Minibinder variants against a questin oxidase family protein

The target is a questin oxidase family protein from unclassified Roseateles.

Target sequence: MQHAARLPGFDGYVERPRLTLDALAEASLAVYLTRHQFAALHLVTGTHALRVLLEAAASRGLEVDEGQVLRTAWRAWLGTYLSELRPAPAWALVQAGQAAEDDWTRALPSLHASMNDHRIKVADAAREEWRHRGWPGYALCLRAEGAAK

Starting binder: MEDRFEDLYSAAFFIRILFFFILEELAYLYRQRRKSGNDENARARALTKRALRFAARVLDFMSELIKSADPEEREELEKDRKILRAFYDLWLE

Predicted structure:
């Protein structure tokens, strides 16, 4: 199975992904789904934020060098990944199972009642990214660590 | 436990991690604006101003790093700063 992204090497550790936003988003989800760790959460929310800001720039006619944006995003991604001690990406979970809008509708009230703002942020970003690419693994972001089997 | 990756790779890696955090805040506030249409309360305006002040401070810090960076790192930091500046400017106009 060909992954849409491969983790590029930092000094030969991992090959650089194709520098597209979808490739970074796939890698981000795969890494986050491994352990739902705090820094890895920012891979998902950070790549979503980049999509939002690139769309906002385009809608206002602001010229942005998207190639450089993706290069800078890769460096930030890699720094975050290394801070998690290189968790093995759960590539198979990205497209595993099924997801529907009701997964968020049912989960969000209890997440909003929690005091975990980061869980709320990743759930929101995952919903929007799922609406963009349809990868069912985004619904697994709604689960606490250790709930996925 | 934690390795000192910033010490190993320089302050430039640390500033790039902050880059993600800033983009997250700006994107979140942009989406909340679009959902609310023209209805914007004082809290949303205050959070937007705080996020923009933080981005401005990171831009200033990048300028300081650029002054002390060697030539290759300086060029990359200038490109990175230009990107953050462009996204920051989305909110000024």
């Amino acid at each position: 199975m060909q992954h849409a992204a491969r983790l590029p090497g930092f000094d030969g550790y991992v090959e650089r992904p194709r520098l597209t936003l979808d490739a970074l988003a796939e890698a981000s989800l795969a890494v986050y789904l491994t352990r739902h760790q705090f820094a890895a959460l920012h891979l998902v929310t950070g790549t979503h934020a980049l999509r939002v800001l690139l769309e906002a720039a385009a809608s206002r006619g602001l010229e942005v060098d998207e190639g450089q944006v993706l290069r800078t995003a890769w460096r930030a991604w890699l720094g975050t990944y290394l801070s998690e001690l290189r968790p093995a990406p759960a590539w198979a979970l990205v497209q595993a199972g099924q997801a529907a809008e009701d997964d968020w509708t049912r989960a969000l009230p209890s997440l909003h009642a929690s005091m975990n703002d980061h869980r709320i942020k990743v759930a929101d970003a995952a919903r929007e990214e799922w609406r963009h690419r349809g990868w069912p693994g985004y619904a697994l972001c709604l689960r606490a660590e250790g709930a996925a089997k | 436990m934690e390795d000192r990756f910033e010490d190993l790779y320089s302050a430039a890696f640390f500033i790039r991690i902050l880059f993600f955090f800033i983009l997250e805040e700006l994107a979140y506030l942009y989406r909340q604006r679009r959902k609310s249409g023209n209805d914007e309360n004082a809290r949303a305006r205050a959070l937007t101003k705080r996020a923009l002040r933080f981005a401005a401070r990171v831009l200033d810090f990048m300028s300081e790093l650029i002054k002390s960076a060697d030539p290759e790192e300086r060029e990359e930091l200038e490109k990175d700063r230009k990107i953050l500046r462009a996204f920051y400017d989305l909110w000024l106009e």

Every structure described here is a prediction, and every gain, loss or lack of change is computed rather than measured.

1. The first substitution is F13->I in binder helix 2, where the phenylalanine rests against target F10 and G79. The variant ranks level with the starting design, which remains the baseline. Isoleucine only grazes G79 and no longer reaches F10, and binder F87 loses touch with target L54. The aromatic contact at position 13 appears to contribute little.

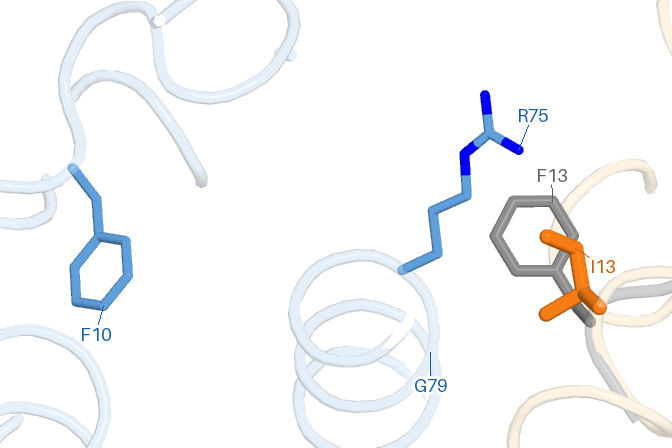
F13->I near target F10, R75 and G79, with the old side chain in gray, the new one in orange and target residues in blue. Only one of the repeated predictions is pictured each time, with dashes for its possible hydrogen bonds; the text counts only contacts that most of the models share.

2. F87->A replaces a ring in binder helix 4 that lies against target L53, L54 and V69. Computed binding goes down, and the substitution is dropped. The complex cannot be placed reliably, so there are no new contacts to interpret. A methyl group probably leaves uncovered a hydrophobic patch that needs a much larger side chain.

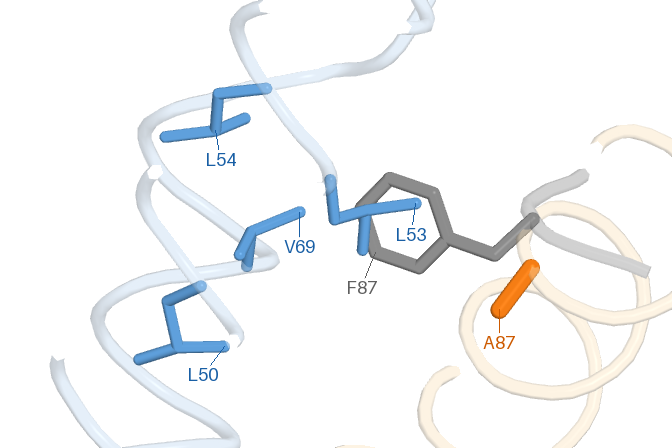
F87->A with target L50, L53, L54 and V69.

3. F13->L, I17->L and F21->L come together in binder helix 2. F13 touches target F10 and G79, I17 touches G79, and F21 touches H42. The ranking holds steady, as does the baseline. Binder L13 keeps G79, L17 moves to A76, and L21 still meets H42, while binder E93 picks up target R60. These positions seem to accept hydrophobic side chains of different shapes.

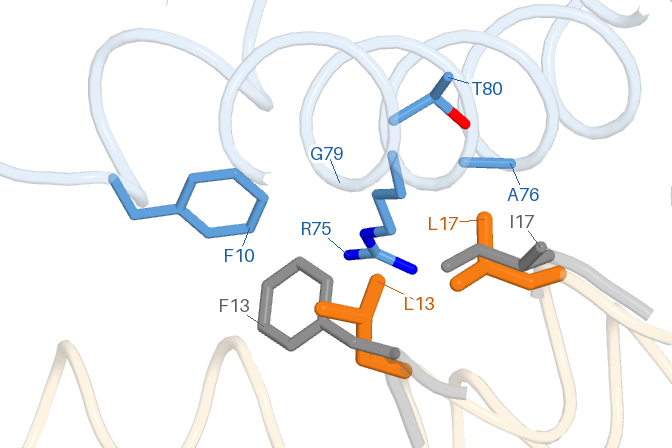
F13->L and I17->L beside target F10, R75, A76, G79 and T80.

4. This variant combines R16->Q, F21->Y and K35->E in binder helix 2. R16 sits near the like-charged target R75, F21 leans on H42, and K35 just brushes D124. Computed binding is essentially unchanged, and none of them is kept. The binder shifts position: Q16 contacts target R75 and A76 and hydrogen bonds to the R75 backbone, Y21 stays on H42, and E35 has no lasting partner. Relief from repulsion at position 16 may be small, or offset by placing an acid near target D124.

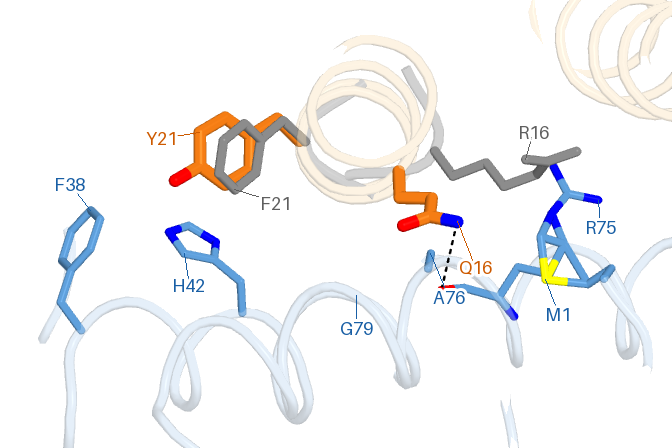
R16->Q and F21->Y among target F38, H42, R75, A76 and G79.

5. I83->T alters a residue of binder helix 4 that touches target Q68 and V69. The variant ranks neither better nor worse and is set aside. Threonine keeps V69 but gives up Q68. Its branched shape and methyl group may preserve enough of the packing to make the extra polarity tolerable.

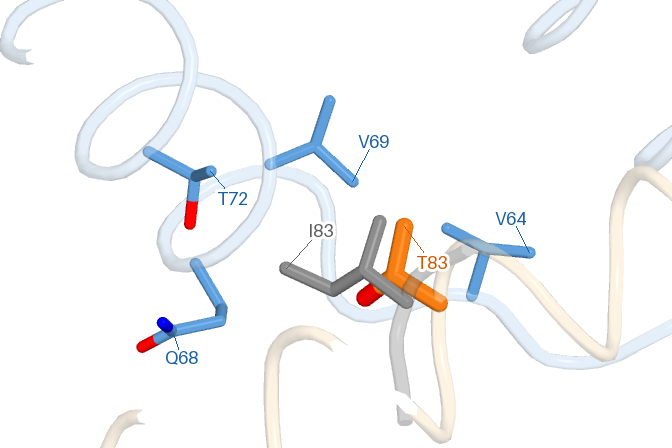
I83->T next to target V64, Q68, V69 and T72.

6. A27->G removes a methyl group in binder helix 2 that presses against target A49 and V52. The substitution is predicted to stabilize the complex greatly, and this variant becomes the baseline. Glycine itself only skims target A49, V52 and L53, but other binder residues gain partners: I17 reaches A76, L23 reaches L50, and I83 reaches V64. Glycine usually costs a helix some stability, so the likely explanation is that even a methyl group holds the binder too far from the target here.

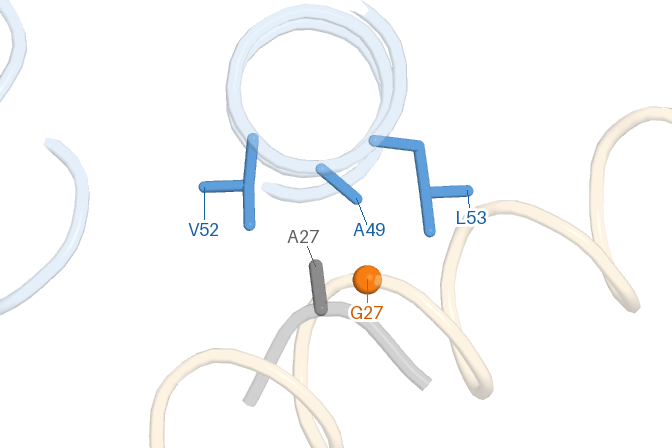
A27->G facing target A49, V52 and L53.

7. L23->Y, G27->W and Y30->V all fall in binder helix 2. L23 contacts target L50 and L53, G27 lies lightly over A49, V52 and L53, and Y30 covers V52 and A56. The variant ranks far worse and is discarded. The binder is displaced, with W27 against target D124, Y23 hardly reaching A49, and V30 out of regular contact. Binder R16, F19 and F20 also lose their packing against target R75, T72 and A73, respectively. Tryptophan at a spot that favors glycine over alanine is the natural suspect, though the other substitutions may share the cost.

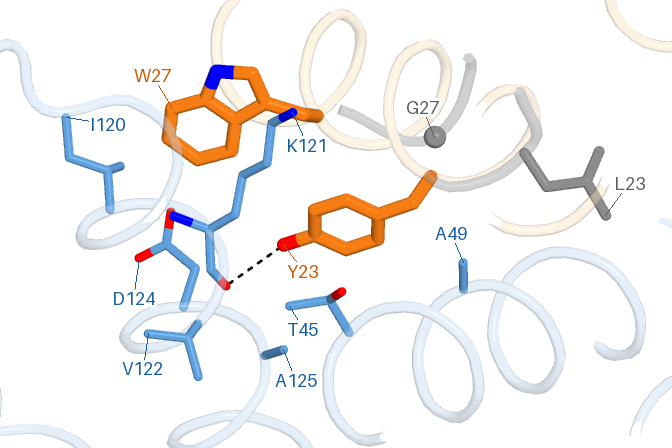
L23->Y and G27->W near target T45, A49, K121 and D124, with the old binder overlaid on the new pose.

8. E6->R in binder helix 1 accompanies L23->N and R31->K in helix 2. E6 has no regular target partner, L23 touches L50 and L53, and R31 contacts V52 and forms a salt bridge with E128. Computed binding goes up, and all three enter the baseline. Binder R6 stays away from the target, and N23 retains L53. K31 keeps V52, hydrogen bonds to H48 and pairs with D124. These polar contacts might help, but the gain cannot be assigned to one substitution.

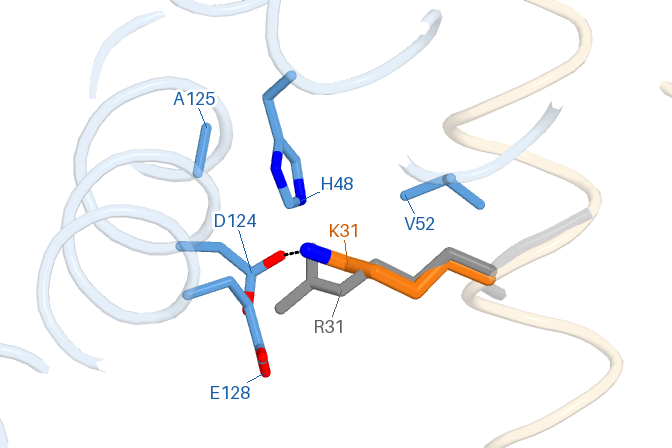
R31->K with target H48, V52, D124, A125 and E128.

9. Next are R16->K and K35->R in binder helix 2, with E76->D in helix 4. R16 lies against target T72 and the like-charged R75, K35 pairs with D124, and E76 hydrogen bonds to Q68. The variant ranks better and takes over as the baseline. Binder K16 has the same neighbors as the arginine, R35 bridges both D124 and E128, and D76 adds a salt bridge with R75 while keeping Q68. Every charge is conserved, so the benefit plausibly comes from better placement of the charged groups.

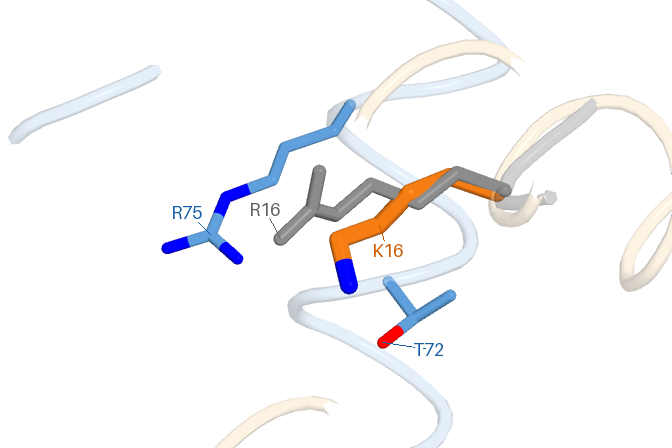
R16->K beside target T72 and R75.

10. The binder receives K16->Q, F20->L and D76->H. K16 touches target T72 and R75, F20 nestles among L43, G46, L50, A73 and A76, and D76 engages Q68 and R75. The combination is predicted to destabilize the complex and is not kept. Leucine retains only target G46 and A76. Binder H76 hydrogen bonds to Q68 and R71 but loses the salt bridge, while Q16 hydrogen bonds to R75. Since glutamine at 16 was tolerated in variant 4, an underfilled pocket at 20 or the lost charge at 76 is the likelier cause.

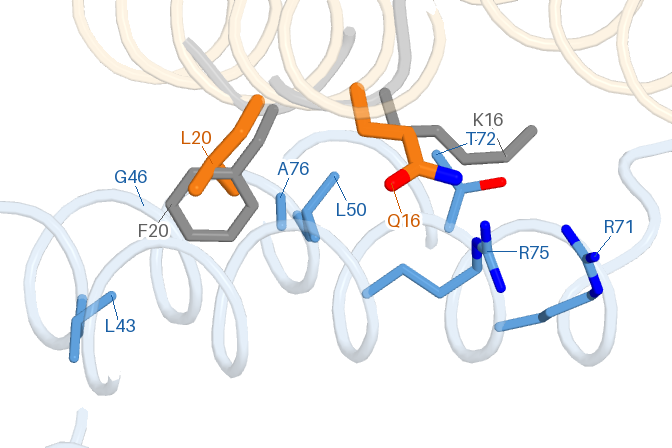
F20->L and K16->Q among target L43, G46, L50, T72, R75 and A76.

11. K49->A changes a residue in binder helix 3 with no persistent target contact. Computed binding stays about where it was, and the baseline keeps its lysine. Alanine makes no contact either, as expected for a position outside the interface.

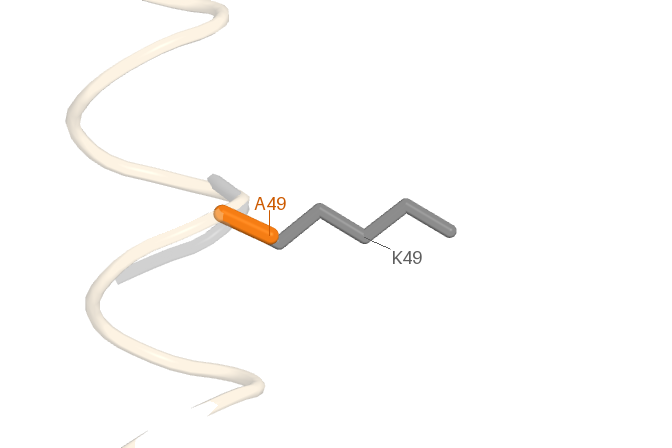
K49->A, with no target residue close enough to be drawn.

12. F5->L, R43->K and K79->S sit in binder helices 1, 3 and 4. F5 is clear of the target, R43 forms a salt bridge with D117, and K79 touches Q68 near the like-charged R71. No appreciable change in rank follows, so the baseline stands. Binder L5 and K43 have no regular partners, S79 keeps Q68, and D76 gains a backbone hydrogen bond with target Q68. The lost salt bridge and the removed repulsion may both be minor, or they may cancel.

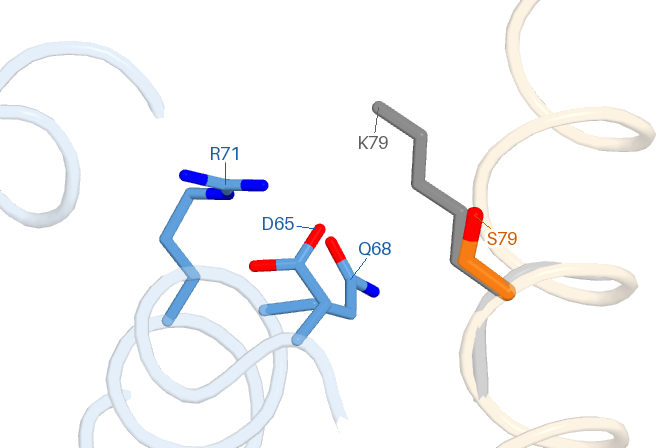
K79->S near target D65, Q68 and R71.

13. I17->V in binder helix 2 joins L90->Y in helix 4 and L92->F in the terminal loop. I17 touches target A76, and L92 has no consistent partner. L90 fits among target A56, A57, R60 and L62, with a backbone hydrogen bond to R60. Computed binding goes down sharply, and the variant is dropped. Binder V17 keeps A76 and F92 remains unengaged, but Y90 loses A57 and L62 while holding A56 and R60. This suggests that a long, polar-tipped ring fits the hollow less well than leucine, although position 90 is not tested alone.

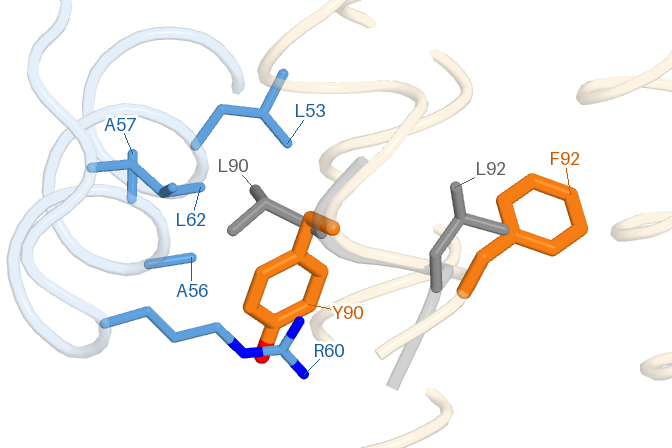
L90->Y and L92->F by target L53, A56, A57, R60 and L62.

14. F19->I and E24->D in binder helix 2 are combined with the loop substitution D70->S. F19 rests on target T72, E24 hydrogen bonds to H42 and T45 and touches G46, and D70 is off the interface. The variant ranks much like the baseline and does not replace it. Binder I19 and S70 make no lasting contact, while D24 keeps both hydrogen bonds and adds a salt bridge with target K121. Elsewhere, binder F20 loses L50 and D76 loses its bridge to R75. Either acid appears able to serve at position 24.

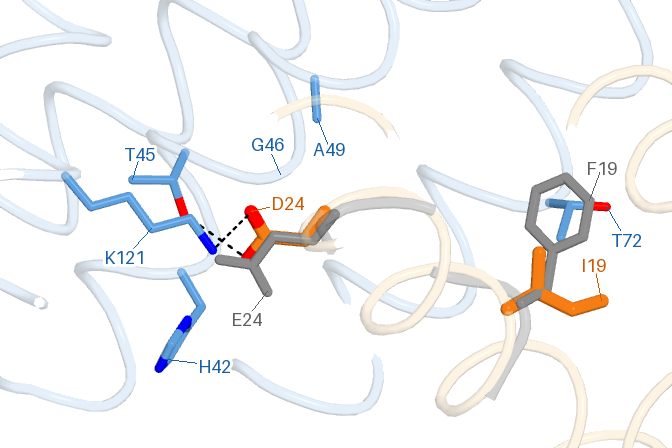
E24->D and F19->I with target H42, T45, G46, T72 and K121.

15. This variant carries I17->L and K31->R, plus E93->M at the binder's C-terminus. I17 touches target A76, K31 engages H48, V52 and D124, and E93 grazes R60. The predicted stability of the complex hardly moves, and the baseline is retained. Binder L17 keeps A76, and R31 trades the H48 hydrogen bond for a bridge to E128, which binder R35 gives up. M93 contacts target R60 and L62 and takes over the backbone hydrogen bond from binder L90. Contacts seem mostly to change hands, and both basic residues look acceptable at 31.

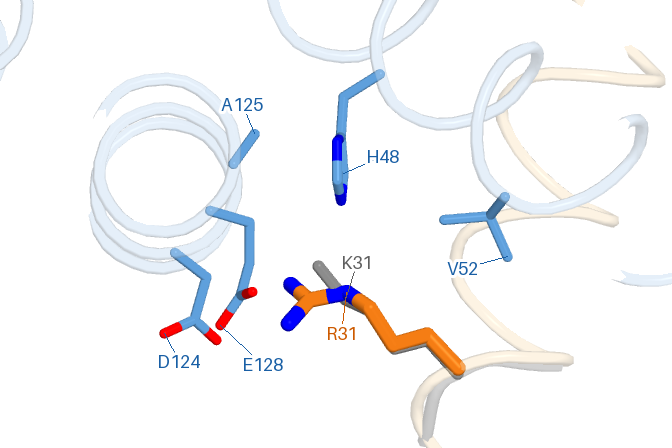
K31->R near target H48, V52, D124, A125 and E128.

16. The binder substitutions are F21->Y, E24->K and F87->L. F21 leans on target H42, E24 hydrogen bonds to H42 and T45, and F87 covers L53, L54 and V64. The variant is predicted to destabilize the complex severely and is discarded. Its placement is too uncertain to show contacts. Tyrosine at 21 was tolerated in variant 4, which points toward the other changes. Lysine at 24 cannot accept hydrogen bonds and brings positive charge near target K121, while leucine shrinks a side chain whose truncation was costly in variant 2.

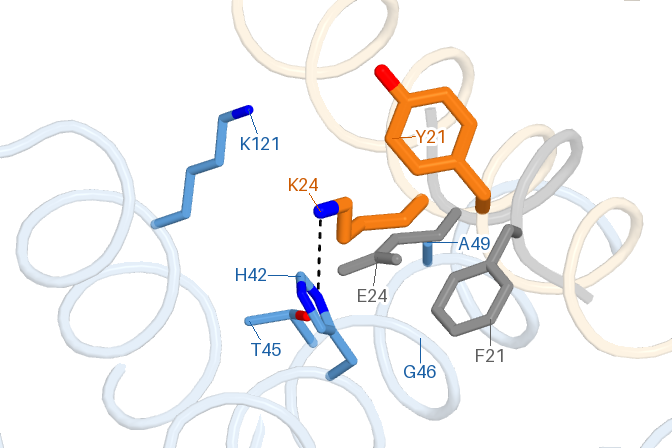
E24->K and F21->Y around target H42, T45, G46, A49 and K121.

17. F21->W, N23->H and E25->N lie close together in binder helix 2. F21 touches target H42, N23 now contacts both L50 and L53, and E25 forms a salt bridge with K121. The variant ranks worse, leaving the baseline in place. Binder H23 keeps both leucine contacts, but W21 loses H42 and N25 only brushes K121. The missing packing, the missing charge pair or both could explain the decline.

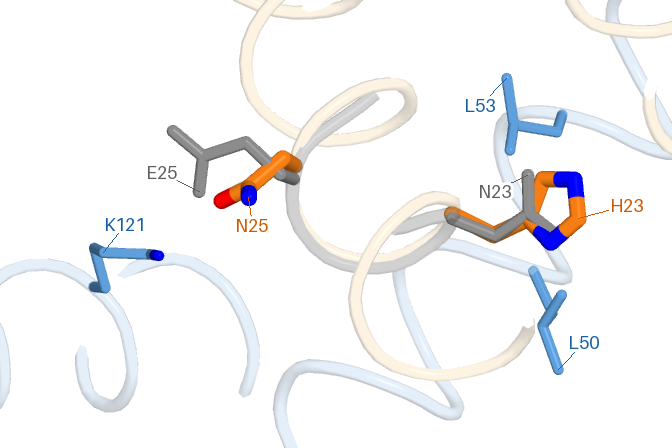
N23->H and E25->N beside target L50, L53 and K121.

The best design overall is variant 9, which ranks far better than the start and has a confidently predicted interface. It carries E6->R, R16->K, L23->N, A27->G, R31->K, K35->R and E76->D.

Final binder: MEDRFRDLYSAAFFIKILFFFINEELGYLYKQRRRSGNDENARARALTKRALRFAARVLDFMSELIKSADPEEREDLEKDRKILRAFYDLWLE

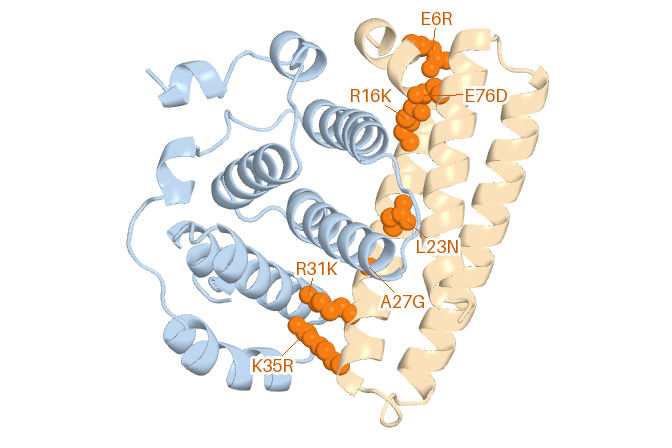
The final complex, with the target in pale blue, the binder in pale orange and side chains that differ from the start as orange spheres.

The predictions favor a binder whose helices 2 and 4 fit closely against the target. The clearest preference is glycine at binder position 27, opposite target A49, V52 and L53. Around it, they favor hydrophobic side chains matched to their sites: binder F87 over target L53, L54 and V64, F20 in the pocket around L43, G46 and A76, and L90 among A56, A57 and L62. Only the preferences at 27 and 87 rest on single substitutions.

Among polar positions, the favored designs have an acid at binder 24 for target H42 and T45, glutamate at 25 for K121, basic residues at 31 and 35 for D124 and E128, and aspartate at 76 near Q68 and R75. Binder positions 13, 17, 19, 43, 49, 79 and 83 appear more forgiving, and removing like charges at 16 or 79 brings no evident gain in the combinations tried. The predictions argue against bulk at 27 and a small residue at 87 and, less directly, against a smaller side chain at 20, tryptophan at 21, a positive charge at 24, losing the acid at 25, and tyrosine at 90.